Mutations in a nanobody designed against a Rhizobium fimbrial protein

A methionine, with its long, flexible and nonpolar side chain, sits where a short loop runs into a strand in a fimbrial protein from Rhizobium. This protein, possibly represented here by a single domain, is the target, and the binder is a nanobody. Every structure and outcome below is a model prediction, and none has been tested by experiment.

Target sequence: MGQSYNLNADCTAATMPSIKLVQPPAHGSVEFVSEKILSHYPTGAPQIRCNSRKSPGVSEYYTSNSRYSGKDMYKVRVTYGEGTIKDVTVNINVRKK

Starting nanobody: QVQLVESGGGLVQAGGSLRLSCAASGISVRDSDLAWYRQDPGKQRALVARINYFGQIKYDDSVKGRFTISRDNAKNTVHLQMNSLKPEDTAVYYCNALRFADLDEYWGQGTQVTVSS

Co-folded model of the target and the binder:
Amino acid sequence: MGQSYNLNADCTAATMPSIKLVQPPAHGSVEFVSEKILSHYPTGAPQIRCNSRKSPGVSEYYTSNSRYSGKDMYKVRVTYGEGTIKDVTVNINVRKK
Amino acid sequence: QVQLVESGGGLVQAGGSLRLSCAASGISVRDSDLAWYRQDPGKQRALVARINYFGQIKYDDSVKGRFTISRDNAKNTVHLQMNSLKPEDTAVYYCNALRFADLDEYWGQGTQVTVSS
């Protein structure tokens, strides 16, 4: 499960980057969910205080097809407000239930 | 300050179509998750269709292939195109928005859809 956030120093949501599923998984599905999440800003960031409370963000939930076990993957494209584009590949190992 | 106003409901014969519209003010549909819910008498509101900020769409199984959710960022509206209507689709339909900036949730007043056999 991946999570994305962009917080102001007061822990409100700043402009969210655009997140798109540019390569869907072959053996499952991915849903983006807006919810409060725990951030992980480094020491020295003005947002460090946000790491102790949940704040607005986006979670990625992967669900495998039923009875599938093995490898899967998907790609997301994150587009930031200033135009920077970042492609992220997510590798998945689905365990036998 | 935030207002969602539904329109387009009414009485229609089975097999017919309606297009529901939800005009938003004080909130940007571009920056929100948007949904249509229905409410039957004595029941809780149930999801009919959702389109999230990222363009992912989800439908209740009972409406797949018949209903289409869409949004118009320029007009700041969200729509529900309802085709092949059945008497079972009779309900009050509500527009719902979840604003990303603070995760505040907003509801419209509802619009009645009545499908006669």
């Amino acid at each position: 499960m991946g999570q994305s956030y962009n917080l102001n120093a007061d822990c409100t949501a700043a402009t969210m980057p655009s997140i798109k599923l540019v390569q869907p998984p072959a053996h499952g599905s991915v849903e983006f969910v807006s919810e409060k999440i725990l951030s992980h800003y480094p020491t020295g960031a003005p947002q460090i205080r946000c790491n102790s409370r949940k704040s607005p963000g986006v979670s990625e939930y992967y669900t495998s097809n039923s009875r599938y076990s093995g490898k899967d993957m998907y790609k997301v494209r994150v587009t930031y407000g200033e135009g920077t584009i970042k492609d992220v590949t997510v590798n998945i190992n689905v365990r036998k239930k | 300050q935030v207002q969602l106003v539904e329109s387009g409901g009414g009485l229609v014969q089975a097999g017919g179509s309606l297009r529901l519209s939800c005009a938003a003010s004080g909130i940007s549909v571009r920056d929100s998750d948007l949904a249509w819910y229905r409410q039957d008498p004595g029941k809780q509101r149930a999801l009919v269709a959702r389109i999230n900020y990222f363009g992912q769409i989800k439908y209740d199984d009972s409406v797949k292939g018949r209903f289409t959710i869409s949004r118009d960022n320029a007009k700041n509206t969200v729509h529900l195109q309802m085709n092949s209507l059945k008497p079972e689709d009779t309900a009050v339909y509500y527009c719902n928005a979840l604003r990303f900036a603070d995760l505040d949730e907003y509801w419209g007043q509802g619009t009645q859809v009545t499908v006669s056999s």

Residues are numbered sequentially along each chain, without an antibody numbering scheme, and the nanobody's binding loops are called CDR1, CDR2 and CDR3. Each mutant is built from and compared with the reference, meaning the best design up to that point. The first reference is the starting nanobody, which cannot be placed on the target with confidence.

The first mutant changes binder Ala101 to Glu and Leu103 to Tyr, both in CDR3, and is predicted to perform worse against the target than the reference. The mutations add a negative charge and a large aromatic ring to the loop. Neither design has a reliable position on the target, so contacts cannot explain the loss. Both mutations are discarded.

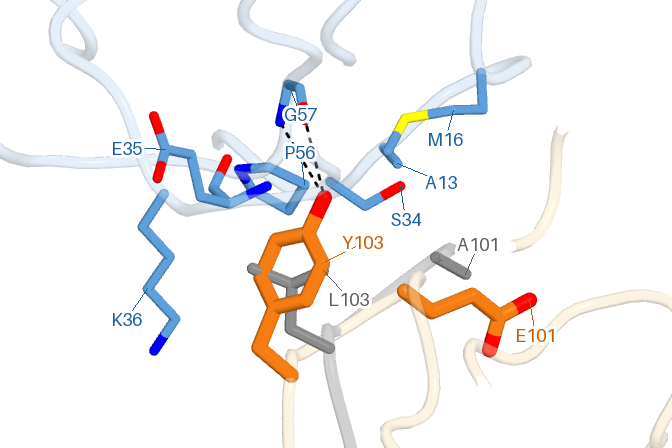
Binder Ala101 to Glu and Leu103 to Tyr are shown with target residues including Ala13, Met16, Ser34 and Lys36, with old side chains in gray, new ones in orange and the target in blue. Dashes in these pictures mark polar contacts in a single prediction; the description keeps to bonds found in a majority of the models.

With binder Asp33 to Glu in CDR1 and Asn52 to Asp in CDR2, predicted binding goes down. One mutation lengthens an acidic side chain, and the other replaces a neutral amide with an acid. The binding mode remains uncertain, leaving no structural explanation, and the starting design stays the reference.

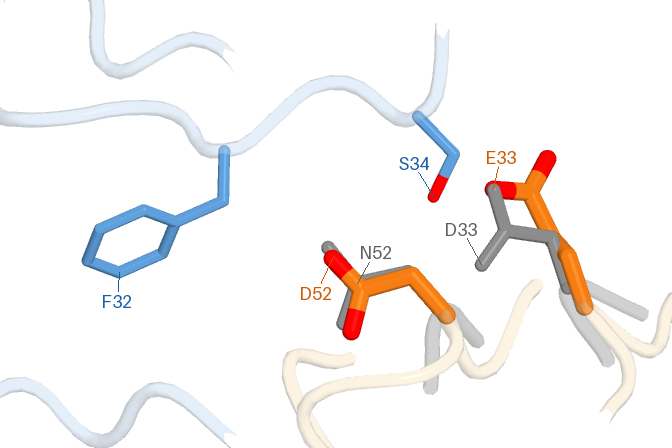
Binder Asp33 to Glu and Asn52 to Asp are shown with target Phe32 and Ser34.

Binder Tyr53 to Glu in CDR2, together with Ala101 to Gly in CDR3, leaves the modelled hold on the target looser. A ring gives way to a charge, and CDR3 loses a methyl group and gains backbone freedom. Again there is no dependable complex to interpret, and neither mutation is kept.

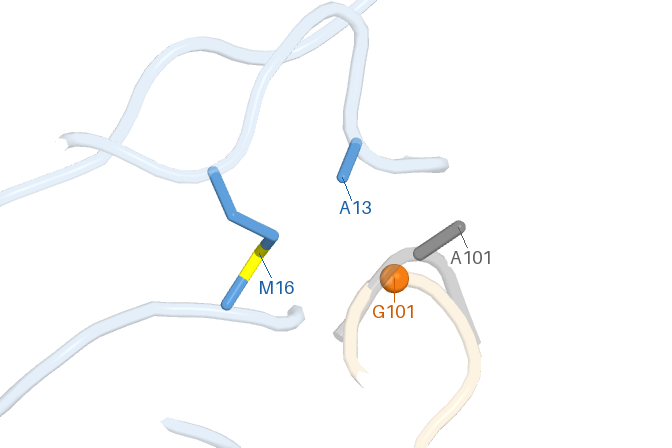
Binder Ala101 to Gly is shown with target Ala13 and Met16.

In silico, binder Asp31 to Glu in CDR1 with Phe54 to Met in CDR2 should raise affinity greatly. Where the reference has no settled binding mode, this mutant has one. Binder Glu31 lies against target Met16, and binder Met54 nestles against target Ser18, Ile19 and Val58. The extra methylene of glutamate may help it reach the target methionine, while a flexible Met54 may follow a largely nonpolar surface more closely than a rigid ring. This comparison cannot divide the credit between them. Both are carried forward in the new reference.

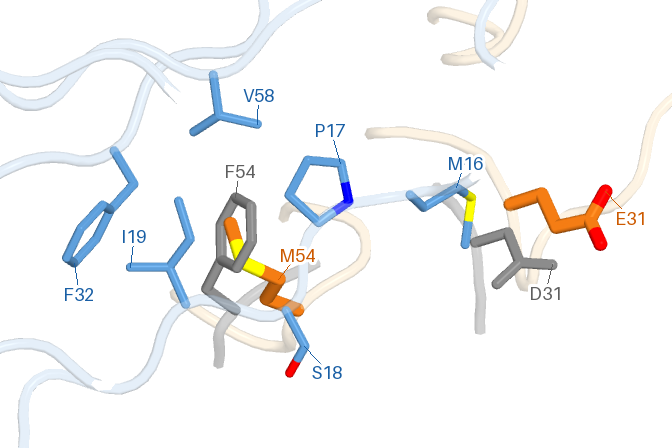
Binder Asp31 to Glu and Phe54 to Met are shown with target Met16, Pro17, Ser18, Ile19, Phe32 and Val58.

The mutant with binder Asp33 to Pro in CDR1 and Phe100 to Leu in CDR3 is predicted to be a far weaker binder than this reference. Before the change, Asp33 forms a hydrogen bond with target Ser34, and the Phe100 ring lies among target Ala13, Met16, Pro17, Ser34, Gly57 and Val58. Afterwards the complex is no longer reliably defined. Proline cannot make the side-chain hydrogen bond and constrains the backbone, while leucine lacks a broad, flat face. Either could be responsible, and both are dropped.

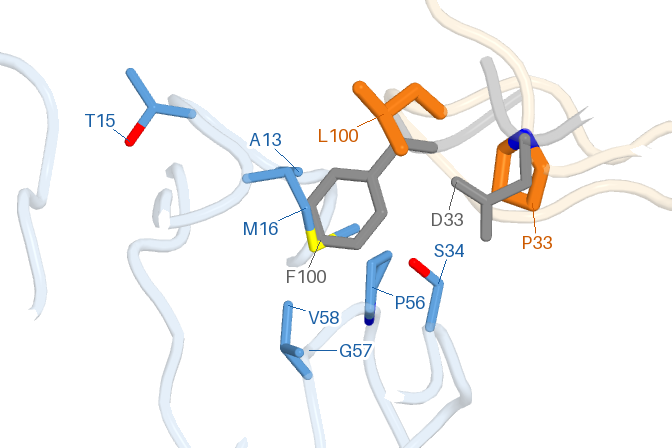
Binder Asp33 to Pro and Phe100 to Leu are shown with target residues including Ala13, Met16, Ser34 and Val58.

Binder Glu31 to Gly alone gives a CDR1 mutant that is expected to perform worse than the reference. Glutamate rests against target Met16, whereas glycine only grazes it. Since methionine is uncharged, the useful part of Glu31 may be its hydrocarbon stem, although glycine could also loosen the loop. Glu31 stays.

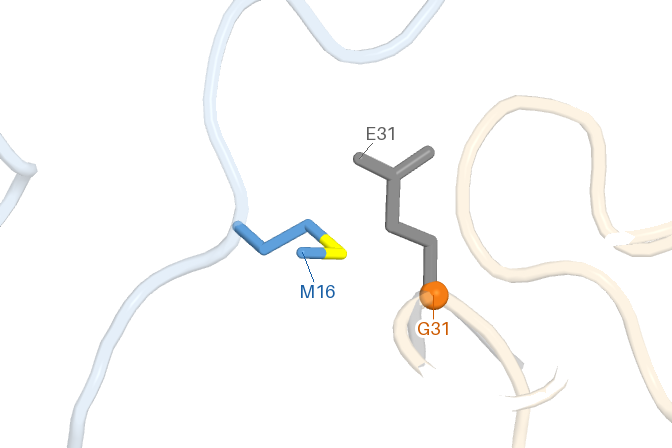
Binder Glu31 to Gly is shown with target Met16.

Against the target, the CDR3 mutant with binder Asp102 to Asn is predicted to perform on a par with the reference. Both side chains make only marginal contact with target Lys36 and Pro56. Removing an acid near a lysine might seem costly, but no salt bridge is modelled here, which probably explains the indifference. The reference keeps Asp102.

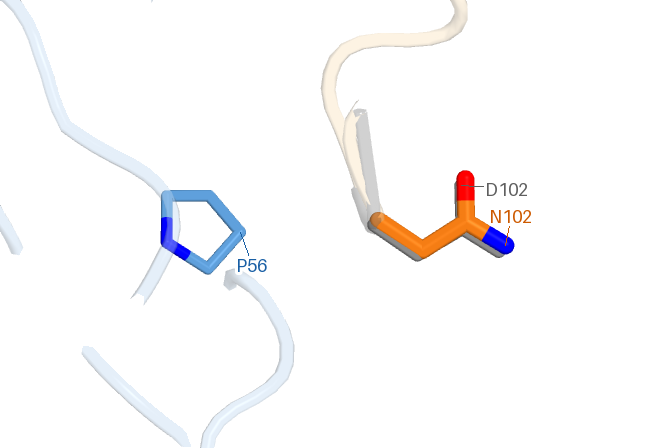
Binder Asp102 to Asn is shown with target Pro56.

When binder Lys58 to His in CDR2 is combined with Phe100 to Gly in CDR3, computed binding goes down sharply. In the reference, Lys58 forms a salt bridge with the target's own Glu31, and Phe100 fills the space around target Met16, Pro17 and Val58. The mutant has no trustworthy placement. Histidine is shorter than lysine and mostly neutral, and glycine removes the ring altogether, so a charge pair and a nonpolar anchor are probably lost at once. Their shares cannot be separated, and neither mutation is kept.

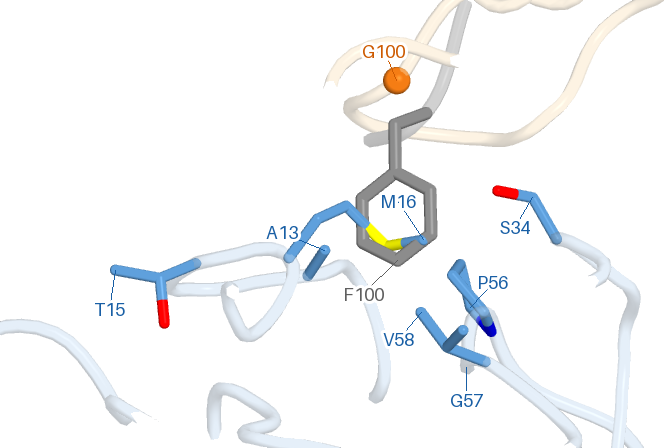
Binder Phe100 to Gly is shown with target residues including Ala13, Met16, Gly57 and Val58.

Binder Gln56 to Gly in CDR2 leaves the predicted hold on the target about as it was. Glutamine leans against target Phe32, and glycine has no persistent contact with the target. That contact therefore appears to contribute little in this reference, which retains Gln56.

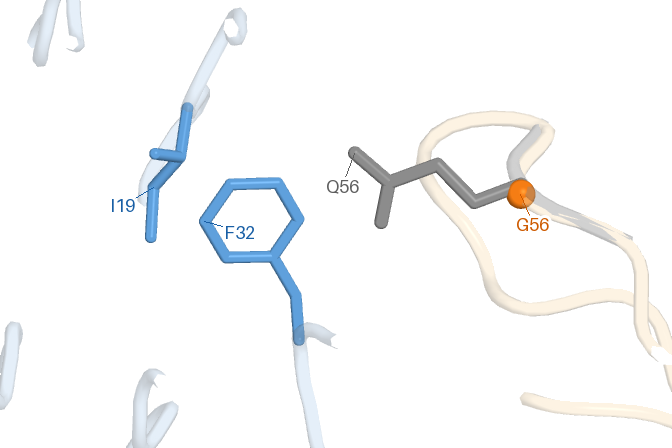
Binder Gln56 to Gly is shown with target Ile19 and Phe32.

In the model, binder Asp33 to Tyr in CDR1 with Gln56 to Lys in CDR2 should lower affinity greatly. Asp33 had supplied the hydrogen bond to target Ser34 and Gln56 the contact with target Phe32, and the mutant can no longer be positioned with confidence. A bulky tyrosine may not fit where aspartate did. However, tolerance of glycine at position 56 does not imply tolerance of a long, charged lysine, so the cause stays open. Both mutations are discarded.

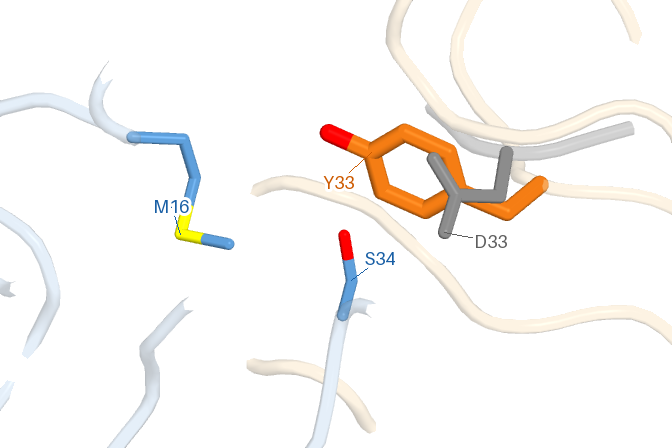
Binder Asp33 to Tyr is shown with target Met16 and Ser34.

The CDR3 mutant with binder Ala101 to Asn is predicted to bind much like the reference. The main-chain hydrogen bond between residue 101 and target Ala13 persists, and the asparagine side chain adds a bond to the backbone of the same residue. An amide must give up bonds to water to make such a contact, which may be why there is no net gain. The mutation is not carried forward.

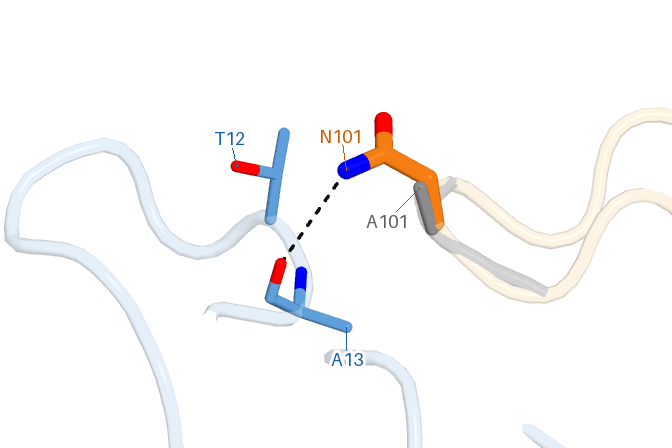
Binder Ala101 to Asn is shown with target Thr12 and Ala13.

With binder Tyr53 to Asp in CDR2, the mutant is expected to perform far worse than the reference. The tyrosine lies against target Met16, Pro17 and Val58 and forms a hydrogen bond with the Pro17 backbone. With aspartate, no convincing complex emerges. The mutation both removes the ring and puts a charge beside nonpolar residues, where shedding water is likely to be costly. The reference is unchanged.

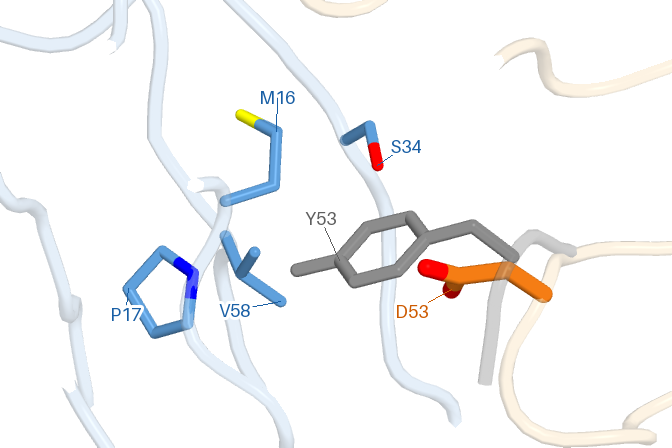
Binder Tyr53 to Asp is shown with target Met16, Pro17, Ser34 and Val58.

Binder Phe100 to Trp in CDR3 gives a mutant that is predicted to perform worse against the target. Tryptophan preserves the contacts with target Ala13, Met16, Pro17, Gly57 and Val58, but loses the one with Ser34, which binder Leu103 now touches. The larger ring thus reaches nothing new and may force a less favorable fit. Phe100 is retained.

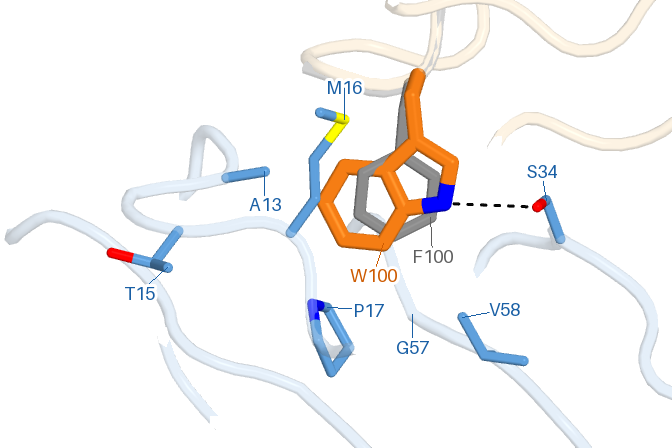
Binder Phe100 to Trp is shown with target residues including Ala13, Met16, Pro17, Ser34 and Val58.

With binder Lys58 to Pro in CDR2, predicted binding falls steeply. The lysine pairs with target Glu31, whereas the proline mutant has no well-defined binding mode. Loss of the salt bridge is a plausible cause, but proline also removes a backbone hydrogen-bond donor and may distort the nanobody, so the result does not isolate the charge. Lys58 stays.

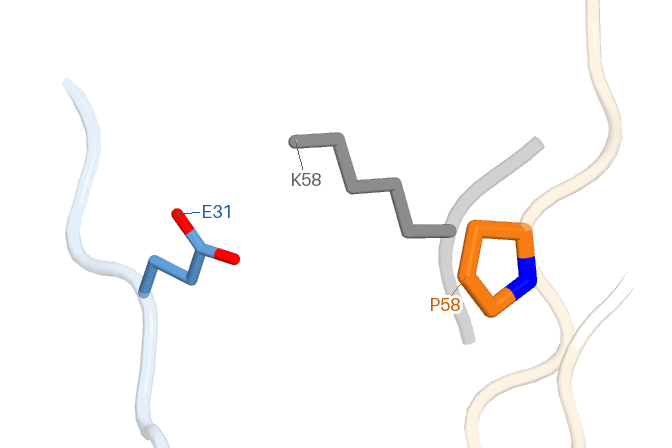
Binder Lys58 to Pro is shown with target Glu31.

Binder Tyr53 to Ala in CDR2 leaves the modelled hold on the target tighter. Alanine keeps the contact with target Met16 but gives up those with Pro17 and Val58, including the hydrogen bond. The surrounding interface rearranges. Binder Asn52 now bonds to the backbone of target Phe32, and binder Met54 gains contact with target Met16 and Phe32. Meanwhile, binder Asp33 loses its bond to target Ser34, and binder Phe100 and Ala101 lose, respectively, their packing and their backbone bond with target Ala13. A small, neutral residue may allow CDR2 to settle closer to the target. If so, the earlier loss with aspartate reflects its charge more than the missing ring. Ala53 enters the new reference.

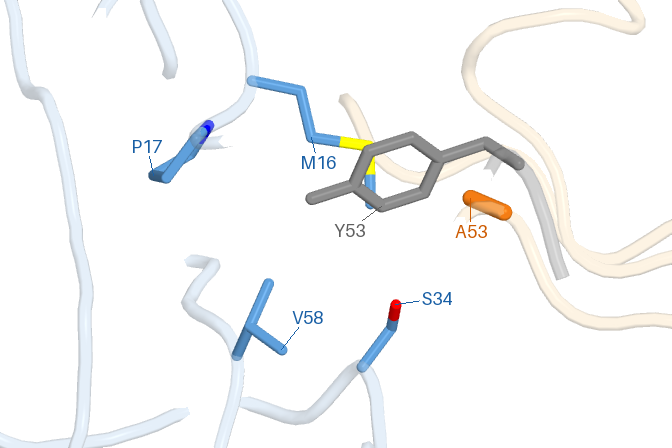
Binder Tyr53 to Ala is shown with target Met16, Pro17, Ser34 and Val58.

In silico, binder Glu31 to Gly in CDR1 with Met54 to Phe in CDR2 should lower affinity greatly. In the current reference, Glu31 both rests against target Met16 and forms a hydrogen bond with its backbone, while glycine makes no lasting contact. Phe54 still touches target Met16, Phe32 and Val58, but misses Ser18 and Ile19, which methionine reaches. The loss is larger than with Gly31 alone, suggesting that Met54 matters too, although the two mutants come from different references. Neither mutation is kept.

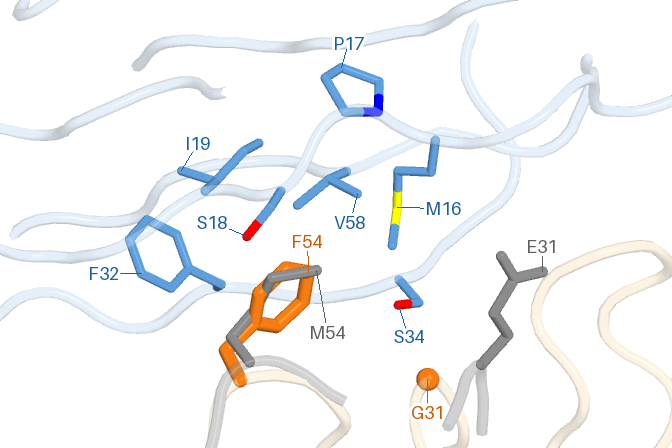
Binder Glu31 to Gly and Met54 to Phe are shown with target residues including Met16, Ser18, Ile19, Phe32 and Val58.

The CDR3 mutant with binder Leu98 to Met is predicted to be about as strong a binder as the reference. Leucine only brushes target Ser34, and methionine makes fuller contact with it. A small polar residue probably offers little to a nonpolar side chain, and the reference keeps Leu98.

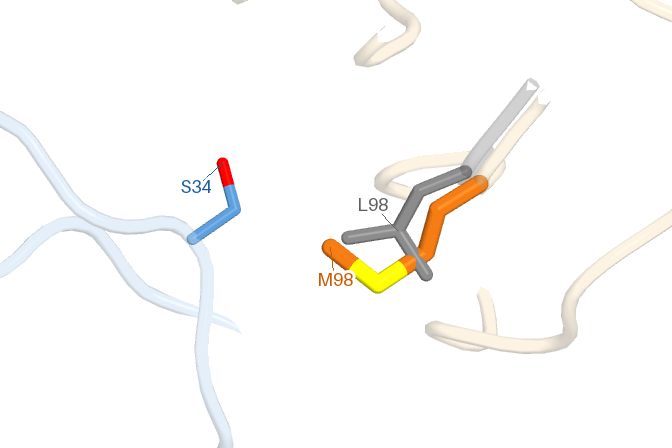
Binder Leu98 to Met is shown with target Ser34.

With binder Ala101 to Phe in CDR3, the mutant is expected to perform better than the reference. Alanine has only slight contact with target Ala13 and Pro56, whereas the ring lies against target Ala13 and Thr15. Neighboring binder Phe100 regains its contact with target Ala13, although binder Met54 loses its contact with target Val58. The ring probably covers the small side chains of this target loop and steadies CDR3 against it, a benefit that the polar asparagine did not provide in the earlier reference. Phe101 is carried forward.

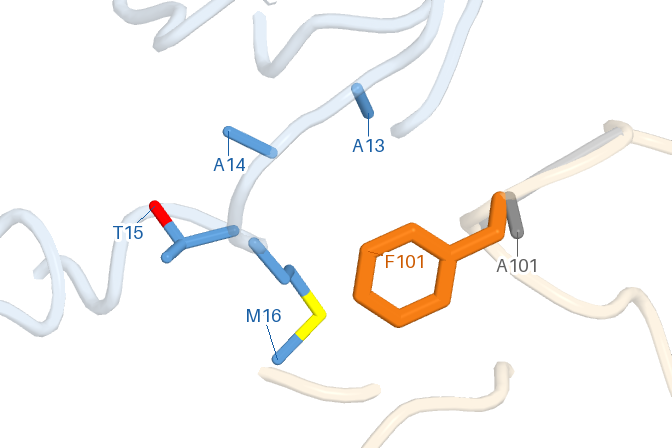
Binder Ala101 to Phe is shown with target Ala13, Ala14, Thr15 and Met16.

Binder Phe101 to Gly in CDR3 gives a mutant that is predicted to perform far worse than this reference. The packing against target Ala13 and Thr15 shrinks to fleeting contact with Ala13 and Pro56. Binder Phe100 again parts from target Ala13, and the return of binder Met54 to target Val58 does not compensate. This reversal supports a role for the ring, and the flexibility of glycine may add to the loss. Phe101 stays.

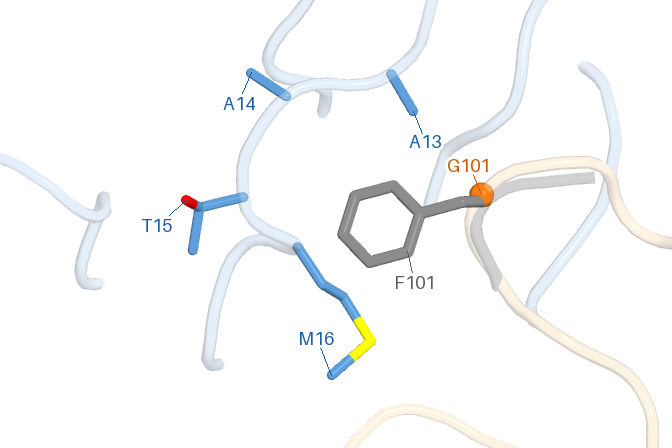
Binder Phe101 to Gly is shown with target Ala13, Ala14, Thr15 and Met16.

The best design overall carries Asp31 to Glu, Tyr53 to Ala, Phe54 to Met and Ala101 to Phe. It is predicted to bind far better than the starting nanobody, and its interface is modelled with confidence.

Final nanobody: QVQLVESGGGLVQAGGSLRLSCAASGISVRESDLAWYRQDPGKQRALVARINAMGQIKYDDSVKGRFTISRDNAKNTVHLQMNSLKPEDTAVYYCNALRFFDLDEYWGQGTQVTVSS

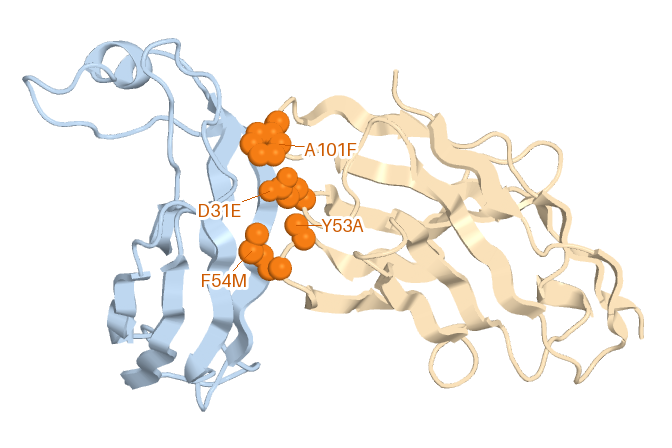
The whole final complex is shown with the target in pale blue, the binder in pale orange and the side chains that differ from the start as orange spheres.

The predictions favor a binder that surrounds target Met16 and covers the nearby loop and strands with closely fitting, mostly nonpolar side chains. In CDR3, they favor phenylalanine at position 100, among target Ala13, Met16, Pro17 and Val58, and at position 101, against target Ala13 and Thr15. In CDR2, they favor a small, neutral alanine at position 53 and probably a flexible methionine at 54, reaching target Met16, Ser18, Ile19 and Phe32. In CDR1, they favor glutamate over glycine at position 31, apparently for its reach to target Met16.

Other contacts complete the final model, though their individual value is less certain. Binder Asn52 bonds to the backbone of target Phe32, binder Gln56 bonds to the backbone of target Val30 and Phe32, and binder Leu103 lies against target Ser34, Glu35, Lys36 and Pro56. The salt bridge to target Glu31 now comes from binder Arg50 instead of Lys58, which suggests keeping a basic residue near that acid. Binder positions 56, 98 and 102 each accept the single substitution tried, without predicted gain.

The predictions disfavor aspartate at binder position 53, proline at 58, tryptophan at 100, and glycine at 31 or 101. Replacing Asp33, or making residue 100 smaller, also fares poorly, but only ever in combination with another mutation. An added hydrogen bond or contact is not enough in itself, and the fit around target Met16 and its loop appears to matter more.